The target is a bacterial protein containing the C-terminal domain of translation elongation factor EFTu/EF1A.

Target sequence: MFSFTDNLDIVDNKPIVVLAKIAMAPTDKGGRIGPFTKGLRPNHNFGSEEDRIFYIGQIEVPESEWVYPGETRELSITFLNARGLAEMLTPGRTWRIQEGPKLIGTGTVIAIE

Starting antibody Fv, with VH and VL each numbered sequentially: VH: QVQLQESGPGLVAPSQSLSITCTVSGFSLTTFDVNWVRQPPGKGLEWLGMIDYLGNTAYNSALKSRLSISKDNSKSQVFLKMNSLHTDDTARYYCARFEFLKGFYWGQGTTLTVSS VL: DIVLTQSPASLSASVGETVTITCRASGNINNLFAWYQQKQGKSPQLLVYYADELADGVPSRFSGSGSGTQYSLKINSLQPEDFGSYYCQHLLLYPTTFGGGTKLEIK

In silico complex, binder last:
């Protein structure tokens, strides 16, 4: 579930599934302390660092796999289809992946599923 | 295998404080939100509050002044504290994992009786 | 806060009948919505999620429908094991809330 800092203007009852290159920041460069697996739902920022536009999406990691700080993986992201999101989800689009103010990685759209 | 197990005191006097522990296994508190829900005997479900994977909390507005939720990620434990107990707080207390787009995966619950 | 008004509060039906339980939200919840079944003495179990998706292992006689502010759970060809309580929940944002429940009794 979500907060008022998230874009809750959902315009379609079907999520958008995106294949993306997910590059996790190393721990010593401000990334997460530990790895993650199935279930992570960080903040997705498609705006500038100062113009926060947060979209709701779960990073899909196969059960029993772990993604470590410093890794780059091709992973699916399941986004809630909020107003404005579908127009931004085009191949090559990049965005910031955050936990609050902390930049934990970046995403780059590969394909829309 | 995902499991949530609640443990608490069973019986507490009015005006005292409740402390219930939710011990989880099969998932990490650093990636999932945990919610608390209670159910008085013969009555419906009442959401109490949550702690998200980052440690932010939210509470039922009617109970907010009496509730505190915290966790210890390294021990896989989530804690519910409720102050100033009344007999109307008698209920079965559940912790639940939030599943994105799905809903709650529930523990078995633990019964609290508030009685003199 | 989003309020869920669930109806009916109680319902009696015979084995083989079809029943419908409804849940109305005070604001649009965009299918971020679940139904739970709770048998006597047990924890709630997820039955339907995202308004119309069946949880794993749930028989096809159950179906969910609706959008926006209006949602329904339908049980076709009611079986003896279907008696118990049913709850709706919105999952749009915290605070999440539940409907008041429907107790389904088999005649």
């Amino acid at each position: 579930m979500f907060s008022f800092t998230d874009n809750l203007d959902i315009v379609d009852n079907k999520p958008i599934v995106v294949l993306a290159k997910i590059a996790m920041a190393p721990t010593d460069k401000g990334g997460r302390i530990g790895p993650f697996t199935k279930g992570l739902r960080p903040n997705h920022n498609f705006g500038s660092e100062e113009d926060r536009i947060f979209y709701i999406g779960q990073i899909e990691v196969p059960e029993s796999e772990w993604v470590y700080p410093g890794e780059t993986r091709e992973l699916s992201i399941t986004f809630l289809n909020a107003r404005g999101l579908a127009e931004m989800l085009t191949p090559g689009r990049t965005w910031r992946i955050q936990e609050g103010p902390k930049l934990i990685g970046t995403g780059t759209v590969i394909a829309i599923e | 295998q995902v499991q949530l197990q609640e443990s608490g005191p069973g019986l507490v006097a009015p005006s005292q404080s409740l402390s219930i522990t939710c011990t989880v296994s099969g998932f990490s508190l650093t990636t999932f939100d945990v919610n608390w829900v209670r159910q008085p005997p013969g009555k419906g479900l009442e959401w109490l509050g949550m702690i998200d994977y980052l440690g932010n909390t939210a509470y039922n507005s009617a109970l907010k002044s009496r509730l505190s939720i915290s966790k210890d990620n390294s021990k896989s434990q989530v804690f519910l504290k409720m102050n100033s107990l009344h007999t109307d707080d008698t209920a079965r207390y559940y912790c639940a994992r939030f599943e994105f787009l799905k809903g709650f995966y529930w523990g078995q619950g633990t019964t609290l009786t508030v009685s003199s | 806060d989003i309020v869920l008004t669930q109806s009916p509060a109680s319902l009696s039906a015979s084995v083989g009948e079809t029943v419908t339980i409804t849940c109305r939200a005070s604001g649009n919840i965009n299918n971020l919505f679940a139904w739970y079944q709770q048998k006597q003495g047990k924890s709630p179990q997820l039955l339907v999620y995202y308004a119309d998706e069946l949880a794993d292992g749930v028989p096809s006689r159950f179906s969910g429908s609706g959008s926006g502010t209006q949602y329904s759970l339908k049980i076709n060809s009611l079986q003896p094991e279907d008696f118990g309580s049913y709850y709706c929940q919105h999952l749009l944002l915290y605070p999440t809330t539940f409907g008041g429940g429907t107790k389904l009794e088999i005649k």

All structures and binding effects described here are computed predictions, not experimental measurements.

## Design 1: VH Thr30

There is reason to expect that VH Thr30→Ser leaves binding about as strong as in the starting design. Both side chains only graze target Arg32 and Leu40 from CDR-H1, so the lost methyl group probably contributes little. VH Tyr53 also loses contact with target Arg41, at no evident cost. The starting design stays in place.

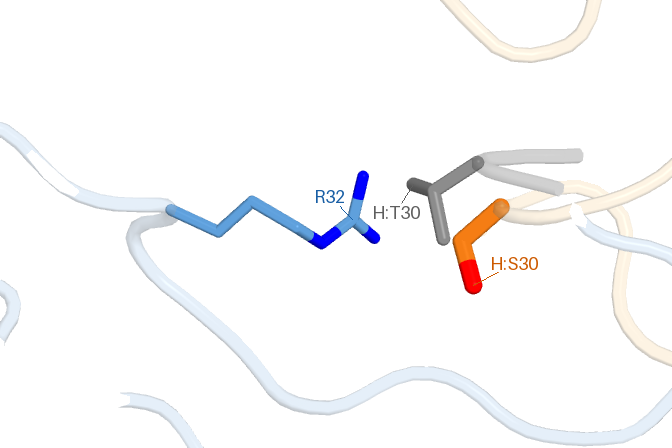
VH Thr30→Ser beside target Arg32, with the old side chain gray, the new one orange and the target blue. Each close-up shows one of several predicted models, with close polar atoms joined by dashes; some don't hold up in repeat predictions, and the text doesn't count them.

## Design 2: VL Leu91

With VL Leu91→Ala, the antibody is predicted to bind about as readily as before. In CDR-L3, leucine rests against target Met1, whereas alanine only brushes target Phe2, and VH Tyr53 again leaves target Arg41. Other antibody residues also surround Met1, which may make this leucine dispensable. The mutation is not kept.

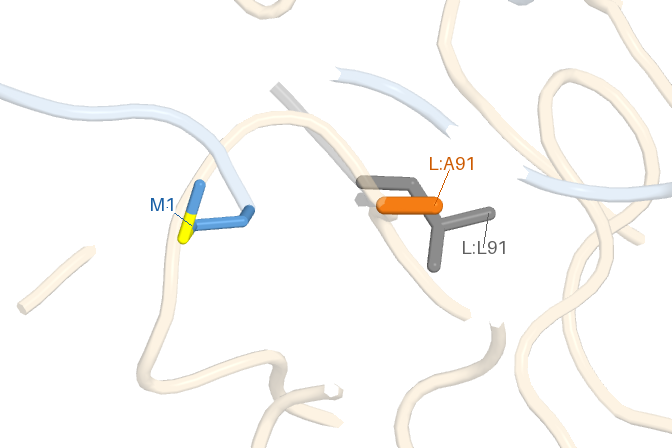
VL Leu91→Ala with target Met1.

## Design 3: VH Phe100

The antibody is modified by VH Phe100→Gln, and its predicted affinity falls sharply. From CDR-H3, phenylalanine lies against target Phe2, Arg41, Ile56, Gln58, Thr78 and Leu80. With glutamine, no reliable binding arrangement emerges. A flexible polar side chain probably cannot replace a flat ring on this partly hydrophobic surface, and Phe100 is retained.

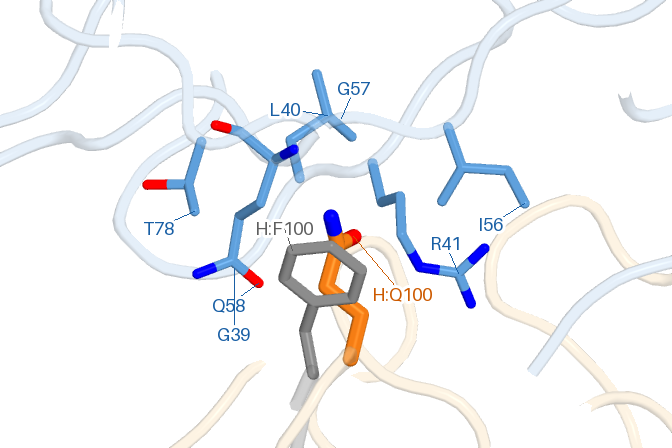
VH Phe100→Gln laid onto the earlier design's pose, with target residues including Arg41, Ile56, Gln58 and Thr78.

## Design 4: VH Thr31, VH Asn35 and VL Asn30

We can expect VH Thr31→Ile/VH Asn35→Leu/VL Asn30→Tyr to make binding much stronger. VH Ile31 keeps threonine's contacts with target Phe36 and Leu40 and adds Thr37 and Gly39, as might suit a larger nonpolar side chain. In CDR-L1, VL Tyr30 still touches target Ile10 and now also hydrogen-bonds to its backbone. VH Leu35 has no consistent target contact here, where asparagine grazed Met1.

Elsewhere, the backbone of VH Thr30 gains a hydrogen bond to target Arg32, while VH Phe100 leaves target Phe2 and VH Leu101 no longer packs against target Pro15. This comparison cannot divide the credit among the mutations. All three are carried forward as the best design so far.

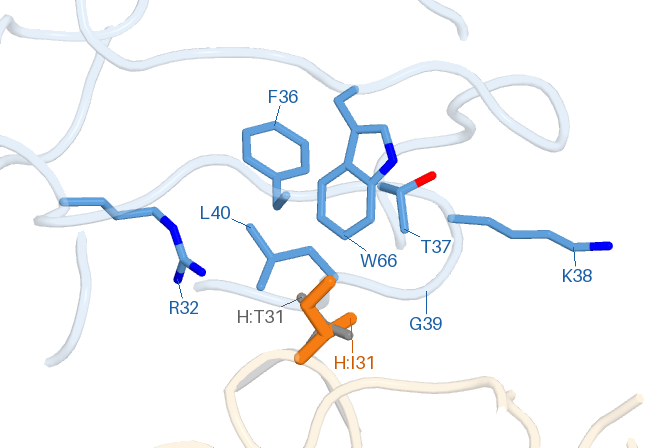
VH Thr31→Ile with the target loop from Phe36 to Leu40, and target Arg32 and Trp66.

## Design 5: VH Tyr53

Carrying VH Tyr53→Pro, the antibody is predicted to bind far less readily than the best design so far. This CDR-H2 tyrosine lies against target Leu40, Arg41 and Glu99 and hydrogen-bonds to Glu99. Proline gives all this up and touches target Met1 instead, as VH Leu54 now does too.

The VH Thr30 bond to target Arg32 and the VH Ile31 contact with target Thr37 also disappear. Proline lacks tyrosine's reach and hydroxyl, and its constrained backbone may disturb the neighboring loop. Tyr53 stays.

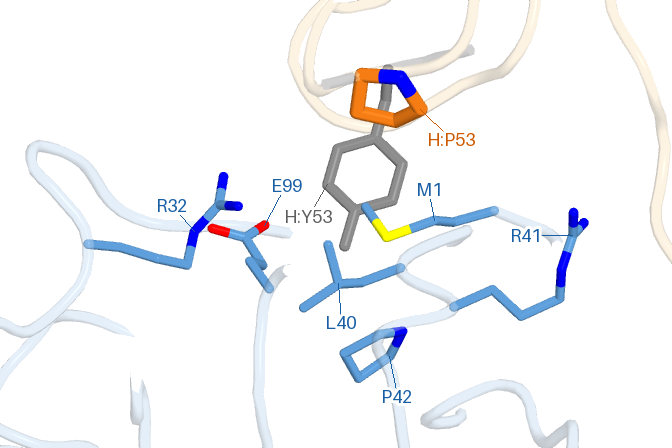
VH Tyr53→Pro with target residues including Met1, Leu40, Arg41 and Glu99.

## Design 6: VH Met50

The next mutation is VH Met50→Pro, and predicted affinity holds roughly steady. Methionine in CDR-H2 packs against target Met1, which proline hardly reaches. As with VL Leu91, loosening an individual contact with Met1 seems tolerable. The best design so far is unchanged.

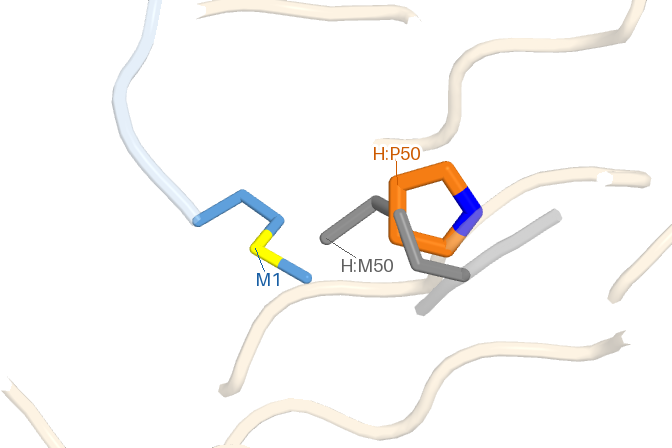
VH Met50→Pro with target Met1.

## Design 7: VH Phe100

There is reason to expect that VH Phe100→Ile makes binding much weaker. The ring's contacts with target Arg41, Ile56, Gln58, Thr78 and Leu80 give way to a complex that cannot be modelled with confidence. Since both isoleucine and glutamine fare poorly, hydrophobicity alone appears insufficient, and the ring's breadth and flatness probably matter. Phe100 is kept.

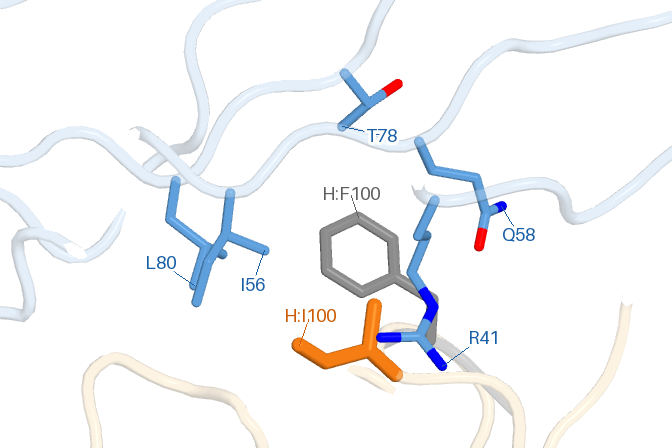
VH Phe100→Ile with target Arg41, Ile56, Gln58, Thr78 and Leu80.

## Design 8: VH Asp33

With VH Asp33→Tyr, the antibody is expected to bind less readily. This CDR-H1 aspartate forms a salt bridge with target Arg41 and a hydrogen bond to the backbone of target Met1. Tyrosine offers only a hydrogen bond to Arg41, and VL Tyr30 loses its bond to target Ile10.

VH Phe100, VL Leu32 and the backbone of VL Leu92 all gain contact with target Phe2, but apparently do not compensate. A compact negative side chain seems the better partner for the positive arginine, and Asp33 remains.

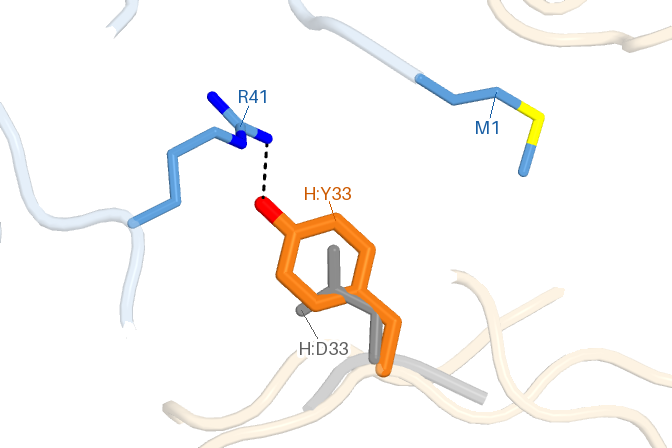
VH Asp33→Tyr with target Met1 and Arg41.

## Design 9: VL Thr96

The antibody is modified by VL Thr96→Asp, and its predicted affinity rises. Neither residue at this CDR-L3 position holds a steady contact with the target in this background. VH Phe100 regains target Phe2, but that also happens in Design 8, so the contacts do not clearly explain the gain. The effect may be indirect. With Asp96, this becomes the best design so far.

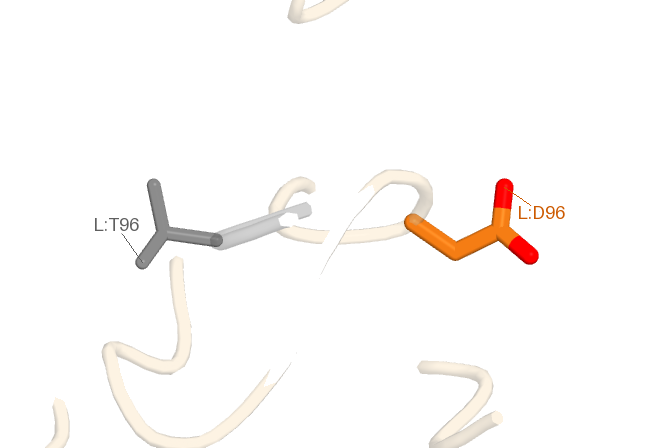
VL Thr96→Asp, with the old binder laid onto the new pose and no target residue close enough to draw.

## Design 10: VL Leu93

We can expect VL Leu93→Thr to make binding stronger. Leucine in CDR-L3 rests on target Leu8, while the smaller threonine gives up that contact and only skims target Met1. Meanwhile, VL Tyr30 extends its contacts to target Val11, Asp12 and Asn13.

Removing bulk may let CDR-L1 settle more closely along this target loop, so a mutation can pay off through another residue's contacts. Thr93 is carried forward in the best design so far.

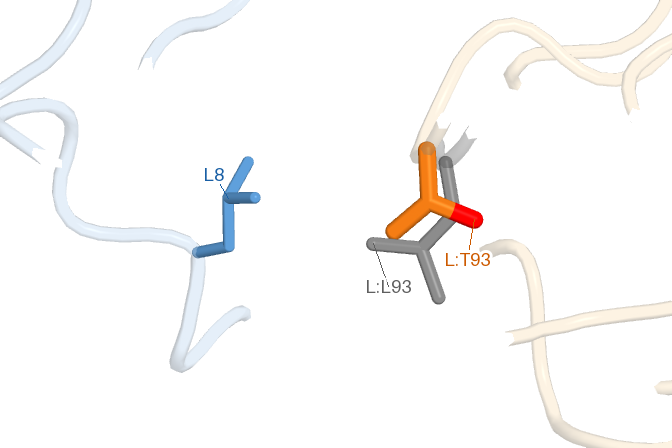
VL Leu93→Thr with target Leu8.

## Design 11: VH Ile31

Given the reversion VH Ile31→Thr, the antibody is predicted to bind less readily. Threonine keeps target Gly39 and Leu40 but loses Phe36 and Thr37, and VL Tyr30 slips away from target Asp12 and Asn13. This isolates one mutation from Design 4 and suggests that isoleucine helps in its own right, probably by covering more of the loop with nonpolar surface. Ile31 stays.

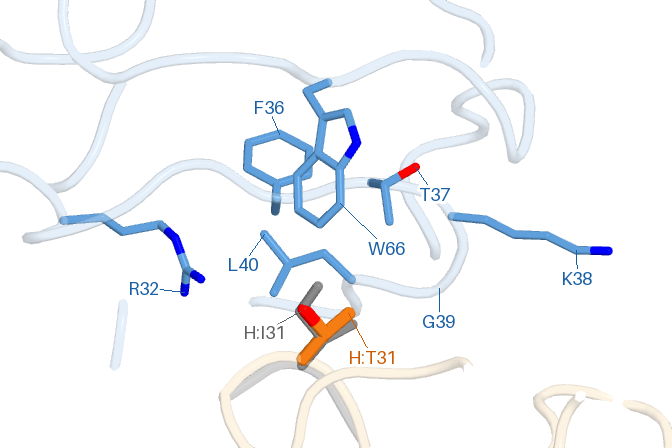
VH Ile31→Thr with target residues including Phe36, Thr37, Gly39 and Leu40.

## Design 12: VH Asp33, VH Tyr53 and VH Phe98

Here the mutations are VH Asp33→Gly/VH Tyr53→Leu/VH Phe98→Ser, and predicted affinity drops steeply. No dependable pose is found. The changes remove the charge that pairs with target Arg41, the hydroxyl that can bond to target Glu99, and the CDR-H3 ring that lies against target Met1 and Phe2. Any of these losses could contribute, and none of the mutations is kept.

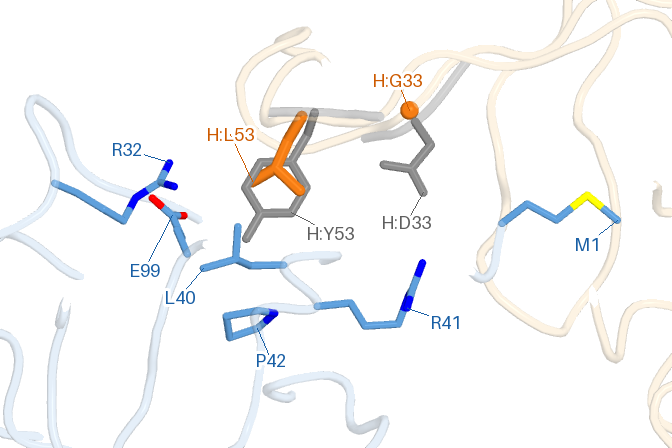
VH Tyr53→Leu and VH Asp33→Gly laid onto the earlier design's pose, with target residues including Met1, Leu40, Arg41 and Glu99.

## Design 13: VH Phe100, VL Tyr30 and VL Asn31

There is reason to expect that VH Phe100→Trp/VL Tyr30→Gln/VL Asn31→Leu makes binding much weaker. VH Trp100 preserves phenylalanine's contacts and adds target Gly57. VL Gln30 touches only target Ile10, losing the backbone hydrogen bond and the stretch from Val11 to Asn13. VL Leu31 trades target Asn13 for Asp12, placing a nonpolar group by a charge.

VH Leu101 gains target Leu80, but VL Leu32 loses it, VH Phe104 leaves target Met1, and VH Thr30 loses its bond to target Arg32. The CDR-L1 changes are a plausible cause, though the bulkier tryptophan could also shift the fit. The combination is set aside.

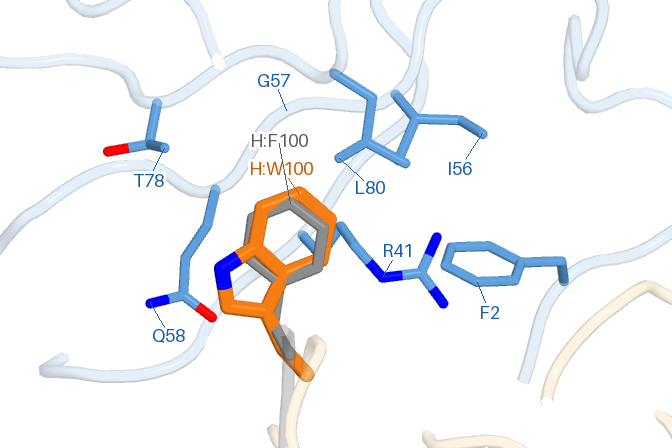
VH Phe100→Trp with target Phe2, Arg41, Ile56, Gly57, Gln58, Thr78 and Leu80.

## Design 14: VH Leu54, VH Phe98 and VL Tyr30

With VH Leu54→Glu/VH Phe98→Leu/VL Tyr30→Phe, the antibody is predicted to bind far less readily. VH Glu54 gains a hydrogen bond to the backbone of target Gly100, but brings a like charge next to target Glu99. VH Leu98 loses target Met1 and Phe2 and only grazes Arg41. VL Phe30, lacking a hydroxyl, keeps just the packing against target Ile10, without the hydrogen bond.

VH Asp33 and framework residue VH Trp47 also lose target Met1, while VH Leu101 gains target Pro15. Charge repulsion and lost contacts may both matter, but their shares cannot be separated. The best design so far stands.

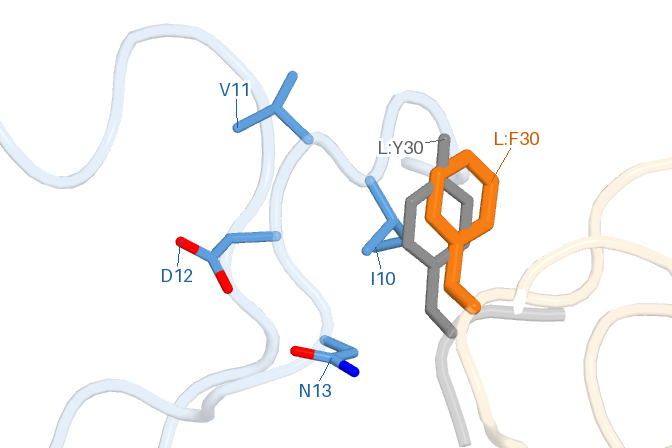
VL Tyr30→Phe with target Ile10, Val11, Asp12 and Asn13.

## Design 15: VH Leu101

The antibody is modified by VH Leu101→Pro, and its predicted affinity falls sharply, with no trustworthy pose. Leucine only lightly touches target Pro15, Thr78 and Leu80, so lost contacts explain little. Proline restricts the backbone and removes an amide hydrogen, which may distort CDR-H3 right beside VH Phe100. Leu101 is retained.

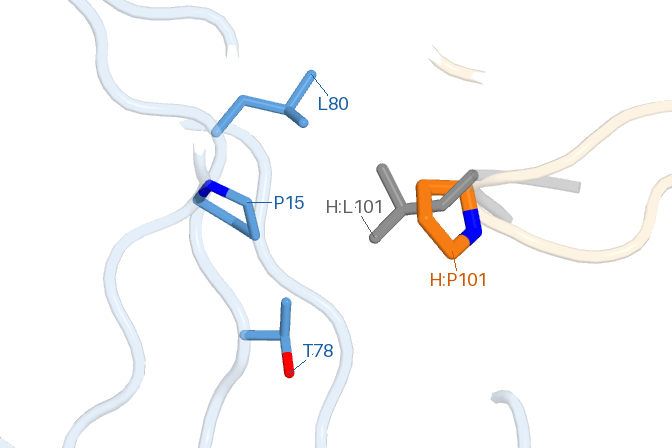
VH Leu101→Pro with target Pro15, Thr78 and Leu80.

## Design 16: VH Phe100, VL Tyr30 and VL Thr93

We can expect VH Phe100→Ile/VL Tyr30→Asp/VL Thr93→Lys to make binding much weaker. The complex again has no reliable model. Ile100 is already damaging alone in Design 7 and may be enough to explain this. VL Asp30 also replaces the ring along target Ile10 to Asn13 with a charge that could repel Asp12, while the effect of VL Lys93, at a position that barely reached target Met1, is unknown. None is adopted.

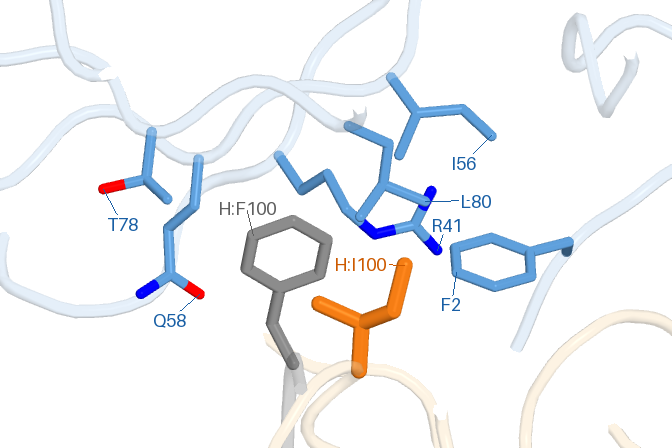
VH Phe100→Ile laid onto the earlier design's pose, with target Phe2, Arg41, Ile56, Gln58, Thr78 and Leu80.

## What this target wants

The best design overall is Design 10, which carries VH Thr31→Ile/VH Asn35→Leu/VL Asn30→Tyr/VL Leu93→Thr/VL Thr96→Asp. It has a confidently modelled interface and is predicted to bind far better than the starting antibody.

Final sequence: VH: QVQLQESGPGLVAPSQSLSITCTVSGFSLTIFDVLWVRQPPGKGLEWLGMIDYLGNTAYNSALKSRLSISKDNSKSQVFLKMNSLHTDDTARYYCARFEFLKGFYWGQGTTLTVSS VL: DIVLTQSPASLSASVGETVTITCRASGNIYNLFAWYQQKQGKSPQLLVYYADELADGVPSRFSGSGSGTQYSLKINSLQPEDFGSYYCQHLLTYPDTFGGGTKLEIK

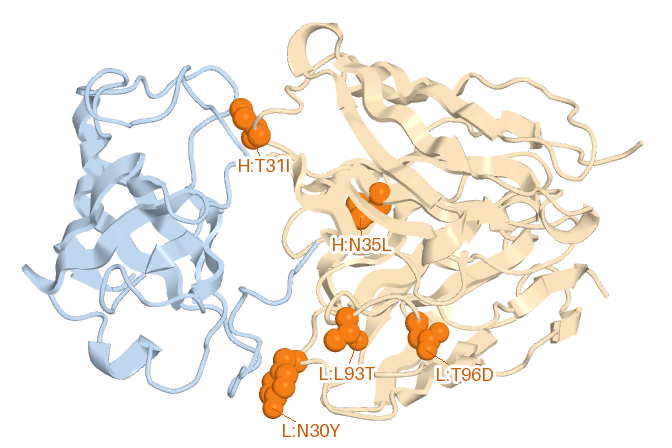
The final complex, with the target pale blue, the antibody pale orange and side chains that differ from the start as orange spheres.

The predictions favor an aromatic ring at VH 100, with phenylalanine the best supported, against target Ile56, Gln58, Thr78 and Leu80. Nearby, they favor aspartate at VH 33 for target Arg41, tyrosine at VH 53 for Leu40 and Glu99, and nonpolar isoleucine at VH 31 for the loop from Phe36 to Leu40.

In VL, they favor threonine over leucine at 93 and aspartate over threonine at 96, both apparently acting indirectly. VL Tyr30 along target Ile10 to Asn13 and VH Phe98 against target Met1 and Phe2 also look valuable, though neither is tested alone. VH 30, VH 50 and VL 91 tolerate the smaller residues tried.

The predictions argue against proline at VH 53 or 101, removing the ring at VH 100, and giving up the charge at VH 33. More tentatively, they discourage acidic side chains facing target Glu99 or Asp12.